# Fitting a helical minibinder to a cyanovirin-N domain

A protein surface made largely of strands and loops can set aromatic rings, acidic side chains and exposed backbone side by side. A binder has to cover the greasy parts without stripping water from polar groups and leaving them unpaired. That is the problem posed by this site on a cyanovirin-N domain-containing protein from Agaricomycetes.

Target sequence: MSPNSFLLKLSTLALLTTCTIASPTTAEVQFDEVIPGPGLPTLASLGLTSADLHKPIPRATLATLTEVDPFMRKRWNNECQTWGLTSYINAVACYNYLNSLGSQDCGVDTNIIFCAVGSTYIGGSNVGGIPHTSSACVDVATGALWILNNCNIAGALVQGDAAAYGNGNLVVSIEAY

Starting minibinder, 63 residues: MTDEQFEEAYEKFKYFMDNGGTRFDLKQAFLKEMEDNPKYNLTLKEQLKTLKKLYKKIQEYKK

Predicted starting complex, target first:
């Protein structure tokens, strides 16, 4: 039995977590924890929980999705992938996190994780031939939204890459670890 | 990159995830290898395309 007092049956298999009886039943379903990338705000500092981020993308938001900026298309062609498919629902949680950050700087020198949930991450890669590129995190989220909308398989699995909105030097990726 | 150069990179990295690396760790290691070895002479865009081919081949190997 693990001596850690944070135990609830969350992080690792231990047959000892099978029977945490007598705990009051909570109304909330346990969700994979949303882990911000380095240098990005904690959920606590934003007044958020991981459960707050595990919400479906509003249909109106999906309906406003447009083609990428034609000038940015020439620098990066958005693409769906299938060699590292990951959870659509977990990717949505990371999208919601990044979208909530608005004008927060999402920067990358070479390659970074902006957000991880379970075995899913949303990351960025710098393809501009420059030492550093950055976008507002909401513009990174818009690239992720393209992937979520265009590269999902039956709303269950997803993988792809897309330029951050308005920045063809920053390629956003959704994929499994 | 020539086919021979790609096979060299594949041989270098093919067991990377079997040895405990994540896909993100492999991406970082591959991009650094490209930066450190001028013989490859790839742009970052070409490096990312090559990495995608590498991931596909590694996945096929594991299946």

All structures and binding effects here are computed, and none has been tested by experiment. Each round makes one edit to the running best and is compared with it. At first the running best is the starting design, which has no reliably modelled position on the target.

## The binder's second and third helices

Round 1. F24L trades the aromatic Phe24 in the binder's helix 2, whose contacts are unknown, for a branched leucine. In which direction, if any, does predicted binding move?

Result: Downward, and the edit is dropped. The variant cannot be placed reliably either, so no contact explains the decline.

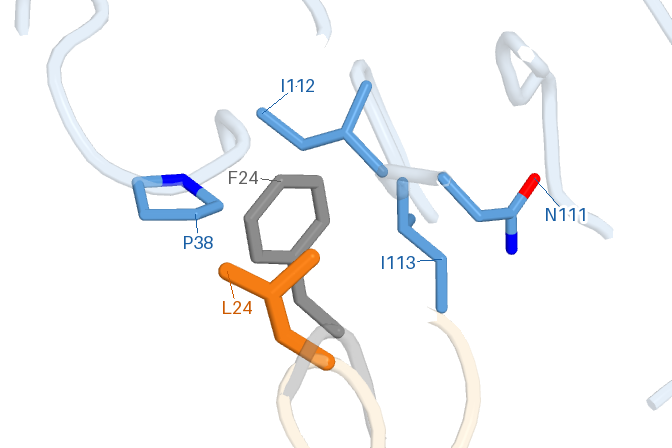
F24L near target Pro38, Asn111, Ile112 and Ile113, with the old binder laid onto the new pose, the old side chain gray, the new one orange and target residues blue. Throughout, dashed lines are the polar contacts of just the one model drawn; only those that persist from model to model count as bonds in the text.

Round 2. Binder Tyr55, in helix 3, has no known target partner. What happens to predicted binding if Y55A cuts its side chain back to a methyl group?

Result: It gets weaker, so tyrosine stays. Lost nonpolar surface could be responsible, but there is no dependable complex in which to check.

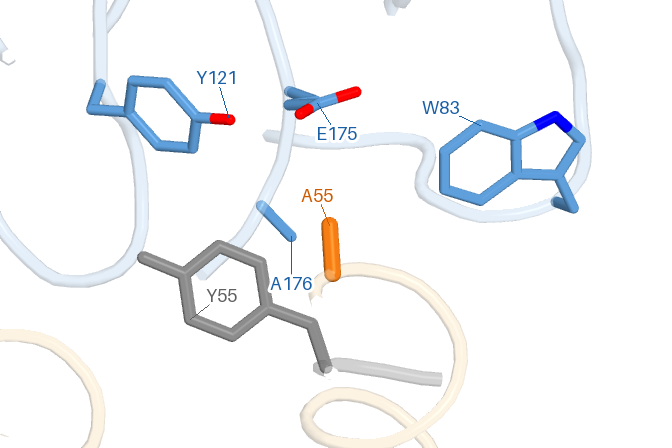
Y55A, overlaid in the new pose, with target Trp83, Tyr121, Glu175 and Ala176.

Round 3. Y55R replaces the same tyrosine with a long, positively charged arginine. Is this expected to make the binder stickier?

Result: No, it is predicted to be less sticky, and the edit is discarded. The binder's placement remains uncertain, as does the role of the added charge.

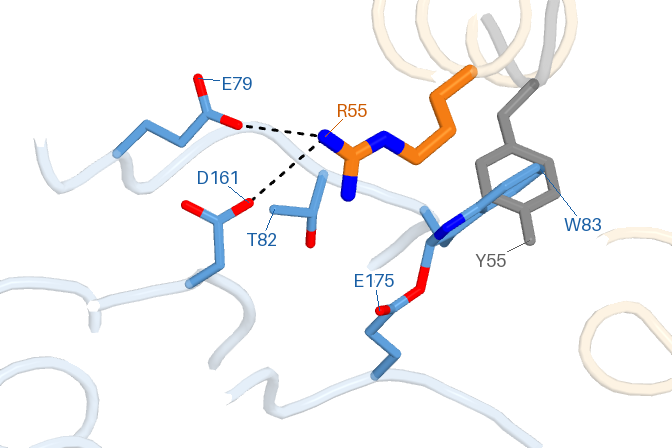
Y55R with target Glu79, Thr82, Trp83, Asp161 and Glu175.

Round 4. R23Y puts a neutral aromatic ring in place of binder Arg23, a helix 2 residue with no assignable contacts. Is the variant expected to gain or lose affinity?

Result: It is predicted to lose affinity, so arginine remains. Neither design settles clearly on the target, which leaves the cause open.

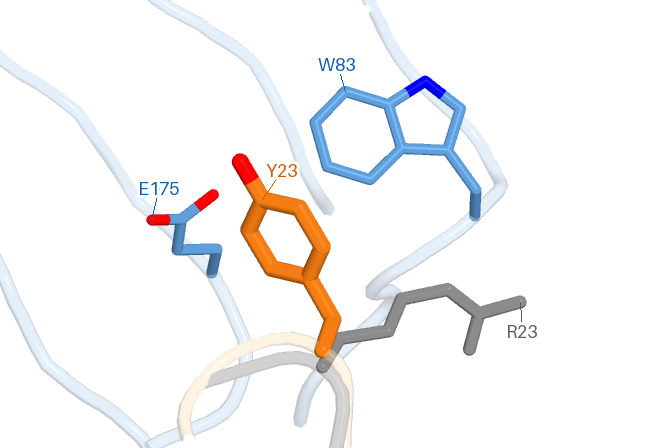
R23Y, overlaid in the new pose, with target Trp83 and Glu175.

Round 5. F24N turns binder Phe24, whose partners are undefined, into a small polar amide. Does predicted binding shift, and which way?

Result: It deteriorates, and phenylalanine is retained. Together with F24L, this hints that the ring is useful, though no trustworthy contacts show how.

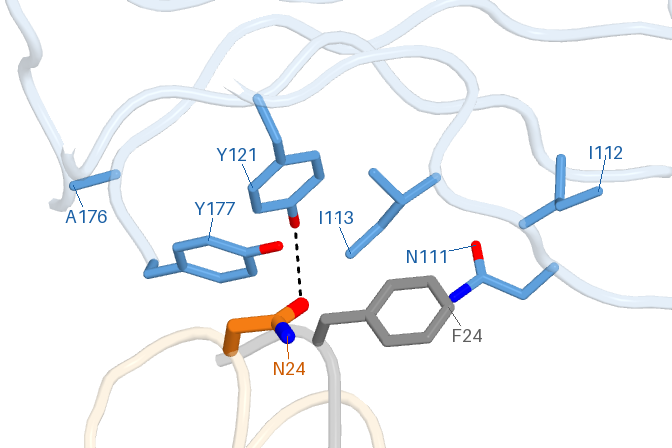
F24N with target Asn111, Ile113, Tyr121 and Tyr177.

## Binder positions 27 and 48

Round 6. Binder Lys27, in helix 2, has no established contact. What happens to predicted binding when K27S substitutes a short, uncharged serine?

Result: It weakens, and the edit is set aside. Reach and charge disappear together, and without a well-defined complex neither can be singled out.

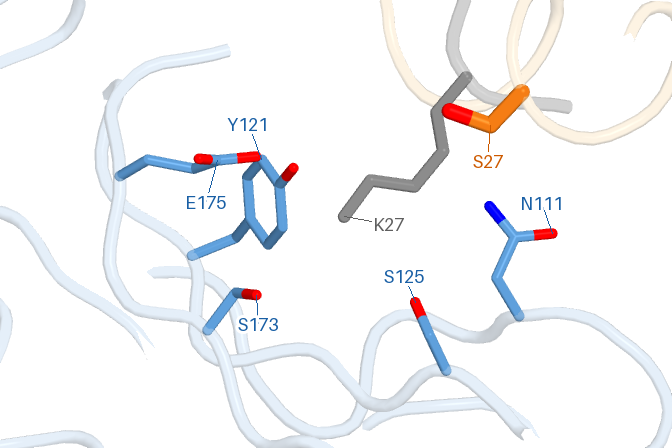
K27S with target Asn111, Tyr121, Ser125, Ser173 and Glu175.

Round 7. L48V shortens binder Leu48, a helix 3 residue with unknown target neighbors, to valine. Is the binder expected to become stickier?

Result: No, the prediction is for a less sticky binder, so leucine stays. The interface is unresolved, but valine generally suits helices less well than leucine, which may contribute.

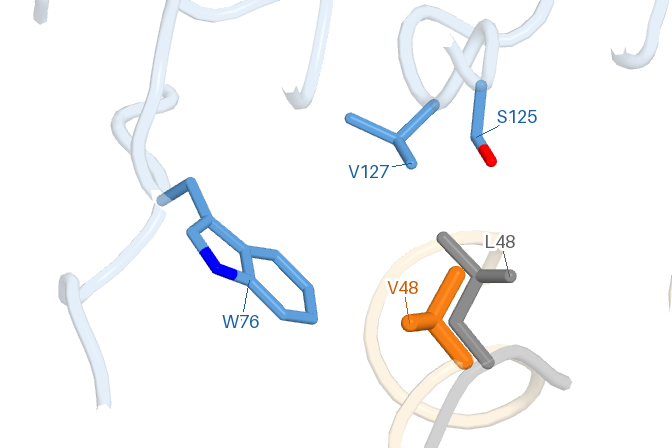
L48V with target Trp76, Ser125 and Val127.

Round 8. K27F exchanges binder Lys27, still without a known partner, for a bulky hydrophobic ring. Should we expect affinity to be gained or lost?

Result: A loss is predicted, and the running best is unchanged. No credible binding arrangement emerges to show why.

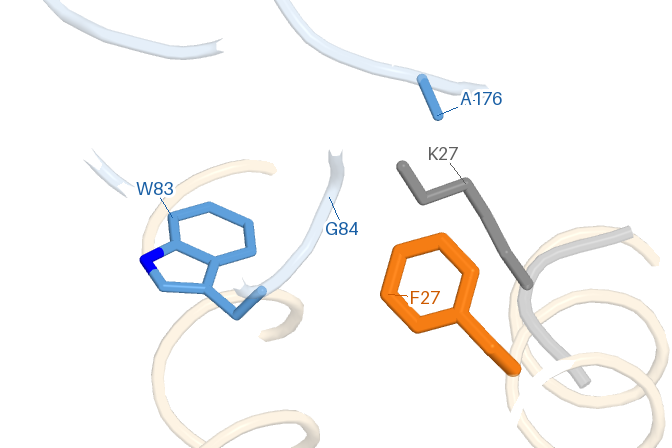
K27F, overlaid in the new pose, with target Trp83, Gly84 and Ala176.

Round 9. K27V replaces that same lysine with a compact, nonpolar valine. What is the direction of any predicted change in binding?

Result: Downward, so lysine is kept. Contacts again cannot be assigned. Serine, phenylalanine and valine differ widely but all remove the positive charge, suggesting that the charge matters.

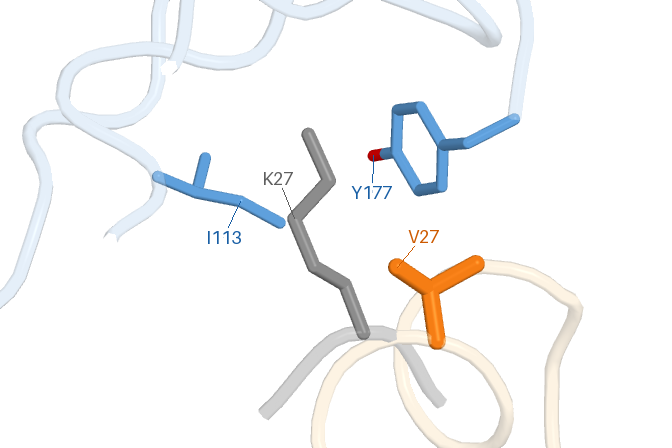
K27V, overlaid in the new pose, with target Ile113 and Tyr177.

Round 10. Binder Leu48 has no identified contact with the target. What happens to predicted binding if L48S makes it small and polar?

Result: It gets weaker, and the edit is dropped. The variant's position is uncertain too. Serine, like valine, is smaller than leucine and less suited to a helix, so the cost might lie in the binder's own fold.

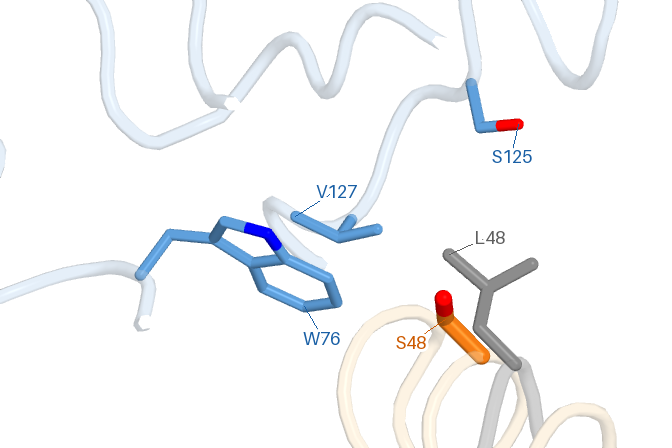
L48S with target Trp76, Ser125 and Val127.

## The loop before helix 2 and the later turns of helix 3

Round 11. T22V swaps a hydroxyl for a methyl group at binder Thr22, a loop residue whose contacts are unknown. Is this expected to make the binder stickier?

Result: No, it is modelled as less sticky, so threonine remains. A threonine just before a helix can cap it through its hydroxyl, but that is conjecture here, and the complex is too uncertain to interpret.

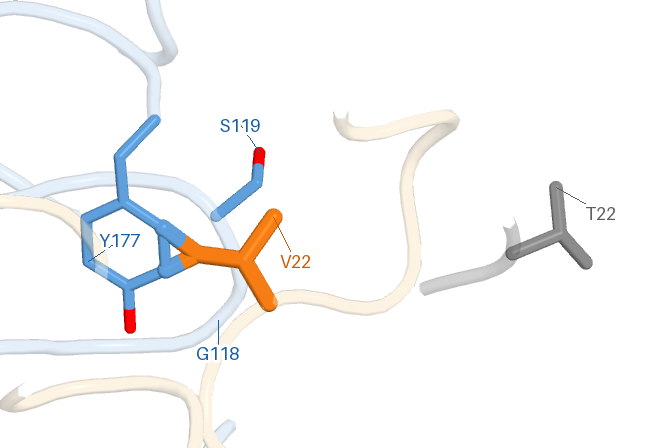
T22V, overlaid in the new pose, with target Gly118, Ser119 and Tyr177.

Round 12. Y55M replaces binder Tyr55, which has no assignable contacts, with a flexible, nonpolar methionine. Is the variant expected to gain or lose affinity?

Result: A large gain is predicted, and the Y55M variant becomes the running best. The binder now takes up a well-defined position, with Met55 against target Trp83.

Methionine's unbranched chain and polarizable sulfur suit the face of an aromatic ring. It may fit where tyrosine is too rigid, alanine too short and arginine too polar.

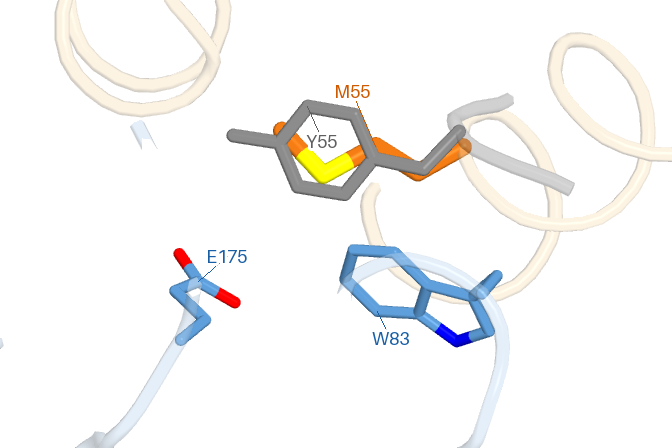
Y55M with target Trp83 and Glu175.

## The start of helix 2 and its adjoining loop

Round 13. In the running best, binder Phe24 nestles against target Asn111, Ile112, Ile113, Tyr121 and Tyr177. F24M replaces it with methionine. Which way, if at all, does predicted binding move?

Result: Sharply downward, and the edit is rejected. The binder no longer has a dependable placement. This largely hydrophobic patch probably favors a broad, rigid ring over a slender chain.

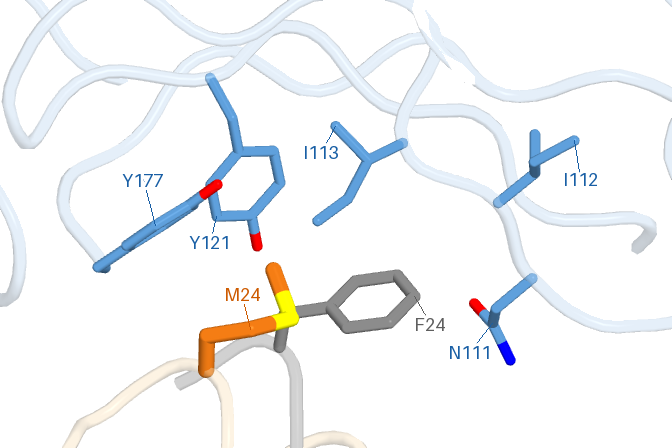
F24M with target Asn111, Ile112, Ile113, Tyr121 and Tyr177.

Round 14. Binder Arg23 hydrogen-bonds to the backbone of target Trp83, Ala176 and Tyr177, and lies against target Trp83, Gly84 and Tyr177. What happens to predicted binding with R23T?

Result: It becomes much weaker, so arginine stays. The modelled complex loses its definition. Threonine is probably too short to cover the surface that arginine spans.

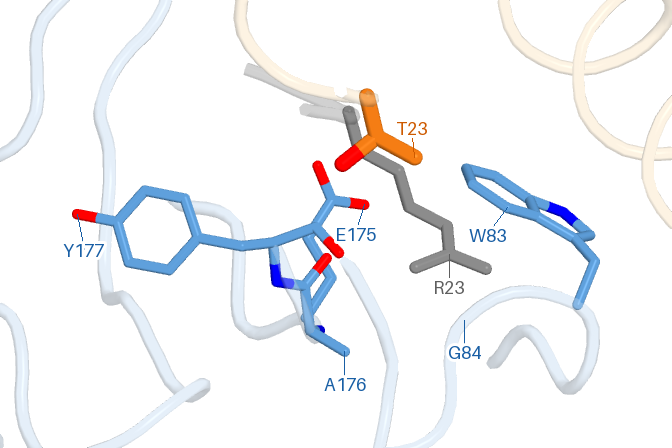
R23T, laid onto the earlier design's pose, with target Trp83, Gly84, Glu175, Ala176 and Tyr177.

Round 15. R23Y is now made in the design carrying Met55, replacing the arginine that touches target Trp83, Gly84, Ala176 and Tyr177. Is the binder expected to become stickier?

Result: Yes, it is predicted to be stickier, and R23Y joins Y55M in the running best. Tyr23 rests against target Trp83, Gly84 and Glu175, without arginine's backbone hydrogen bonds.

Contacts shift elsewhere too. Binder Leu44 now meets target Thr110, binder Lys56 forms a salt bridge with target Glu79, and binder Gln59 hydrogen-bonds to the backbone of target Thr82. Meanwhile, binder Thr22 parts from target Tyr177, and binder Phe24 from target Asn111 and Ile112.

The ring may reseat the binder so that helix 3 engages more fully. The same edit lowers predicted binding in round 4, where the only difference is Tyr55, so its value depends on the residue at binder position 55.

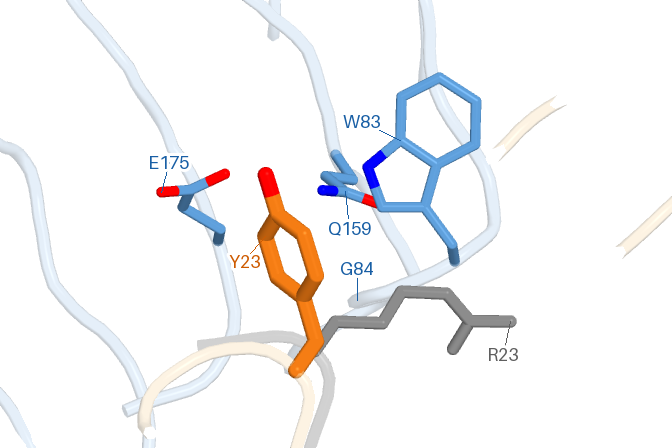
R23Y, overlaid in the new pose, with target Trp83, Gly84, Gln159 and Glu175.

Round 16. Binder Gly21 lies in the loop and makes no consistent contact with the target. G21F gives it a large aromatic side chain. Is affinity expected to rise or fall?

Result: Neither; predicted affinity roughly holds, and the running best keeps glycine. Phe21 also finds no lasting partner, and binder Gln59 loses its hydrogen bond to the backbone of target Thr82. The ring presumably sits too far from the target to help.

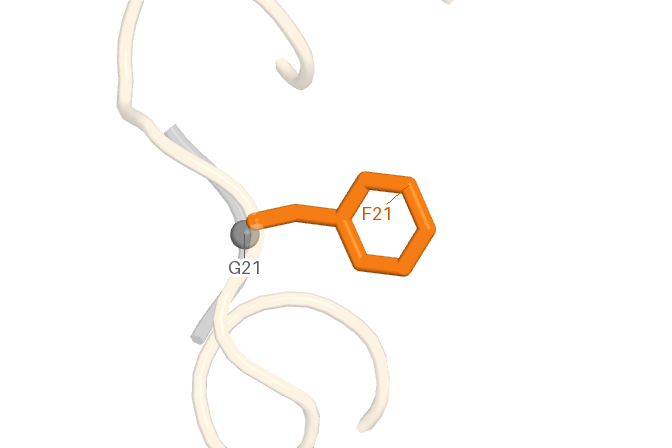
G21F, with no target residue close enough to be drawn.

Round 17. Binder Phe24 now touches target Ile113, Tyr121 and Tyr177. F24I replaces it with a branched isoleucine. What is the direction of any change in predicted binding?

Result: Downward, so phenylalanine is retained. Ile24 still reaches target Tyr121 and Tyr177 but loses Ile113. Leucine, asparagine and methionine also fall short at this position in earlier designs, which suggests that the ring's size and flat shape matter beyond simple hydrophobicity.

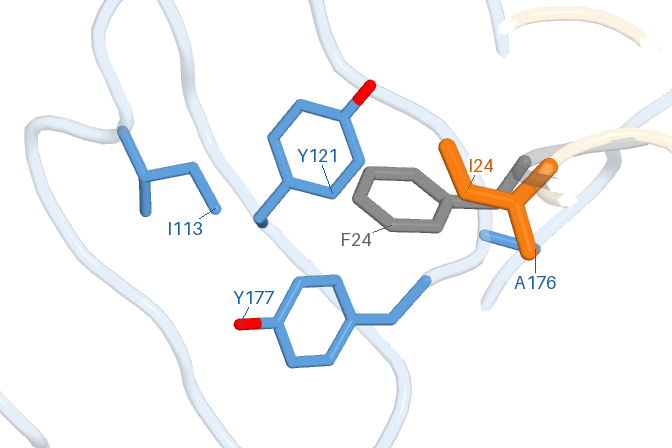
F24I with target Ile113, Tyr121, Ala176 and Tyr177.

Round 18. Binder Tyr23 sits against target Trp83, Gly84 and Glu175. What happens to predicted binding if Y23K puts a positively charged lysine there?

Result: It gets far weaker, and tyrosine stays. The variant cannot be positioned with confidence. A positive charge near target Glu175 is apparently not enough. Tyrosine and arginine both end in a flat group that can lie against the target, and the lack of one may explain why lysine and threonine fare so poorly.

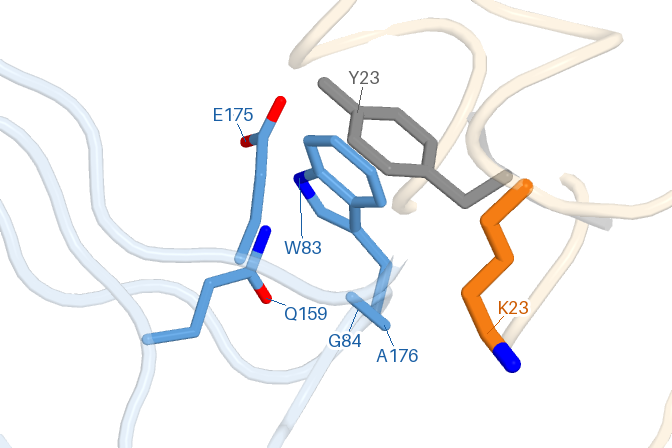
Y23K with target Trp83, Gly84, Gln159, Glu175 and Ala176.

## The interface as a whole

The best design overall carries R23Y and Y55M. It is predicted to bind far better than the starting design, and its interface is modelled with confidence.

Final sequence: MTDEQFEEAYEKFKYFMDNGGTYFDLKQAFLKEMEDNPKYNLTLKEQLKTLKKLMKKIQEYKK

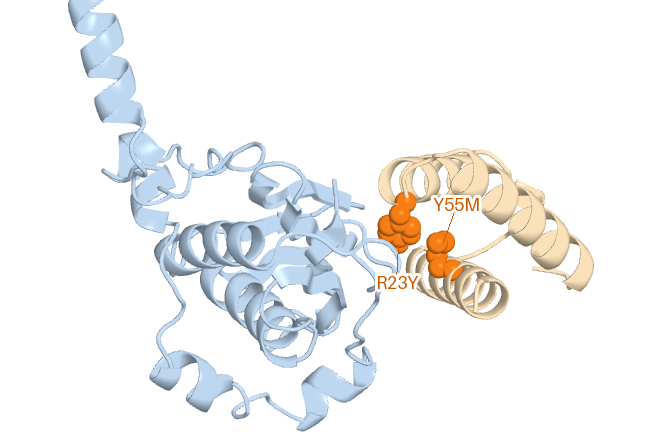
The final complex, with the target pale blue, the binder pale orange and the side chains changed by R23Y and Y55M as orange spheres.

The predictions favor a binder that gathers around target Trp83, which binder Tyr23, Lys52, Met55, Lys56 and Gln59 all touch. Binder position 55 does best with flexible, nonpolar methionine and, once that is present, position 23 does best with aromatic tyrosine. Position 24 favors a phenylalanine ring against target Ile113, Tyr121 and Tyr177.

The target's acidic groups are met by lysines. Salt bridges join binder Lys27 to target Glu175, binder Lys52 to target Glu79 and Asp161, and binder Lys56 to target Glu79. Binder Gln59 hydrogen-bonds to target Thr82, and binder Leu44 rests on target Thr110. Binder Lys45 hydrogen-bonds to the backbone of target Arg75 while touching target Trp76 and Val127. Of these binder residues only Lys27 is varied, and only in the poorly placed starting design, so their importance is inferred mostly from the modelled structure.

In the binder, the predictions argue against removing the ring at position 24, placing threonine or lysine at 23, or using alanine, arginine or tyrosine at 55. More tentatively, they favor keeping Thr22, Lys27 and Leu48, and they show no benefit from a ring at 21. Above all, they favor closely fitted packing on this target's aromatic surfaces, with long, positively charged side chains reaching the acidic groups alongside.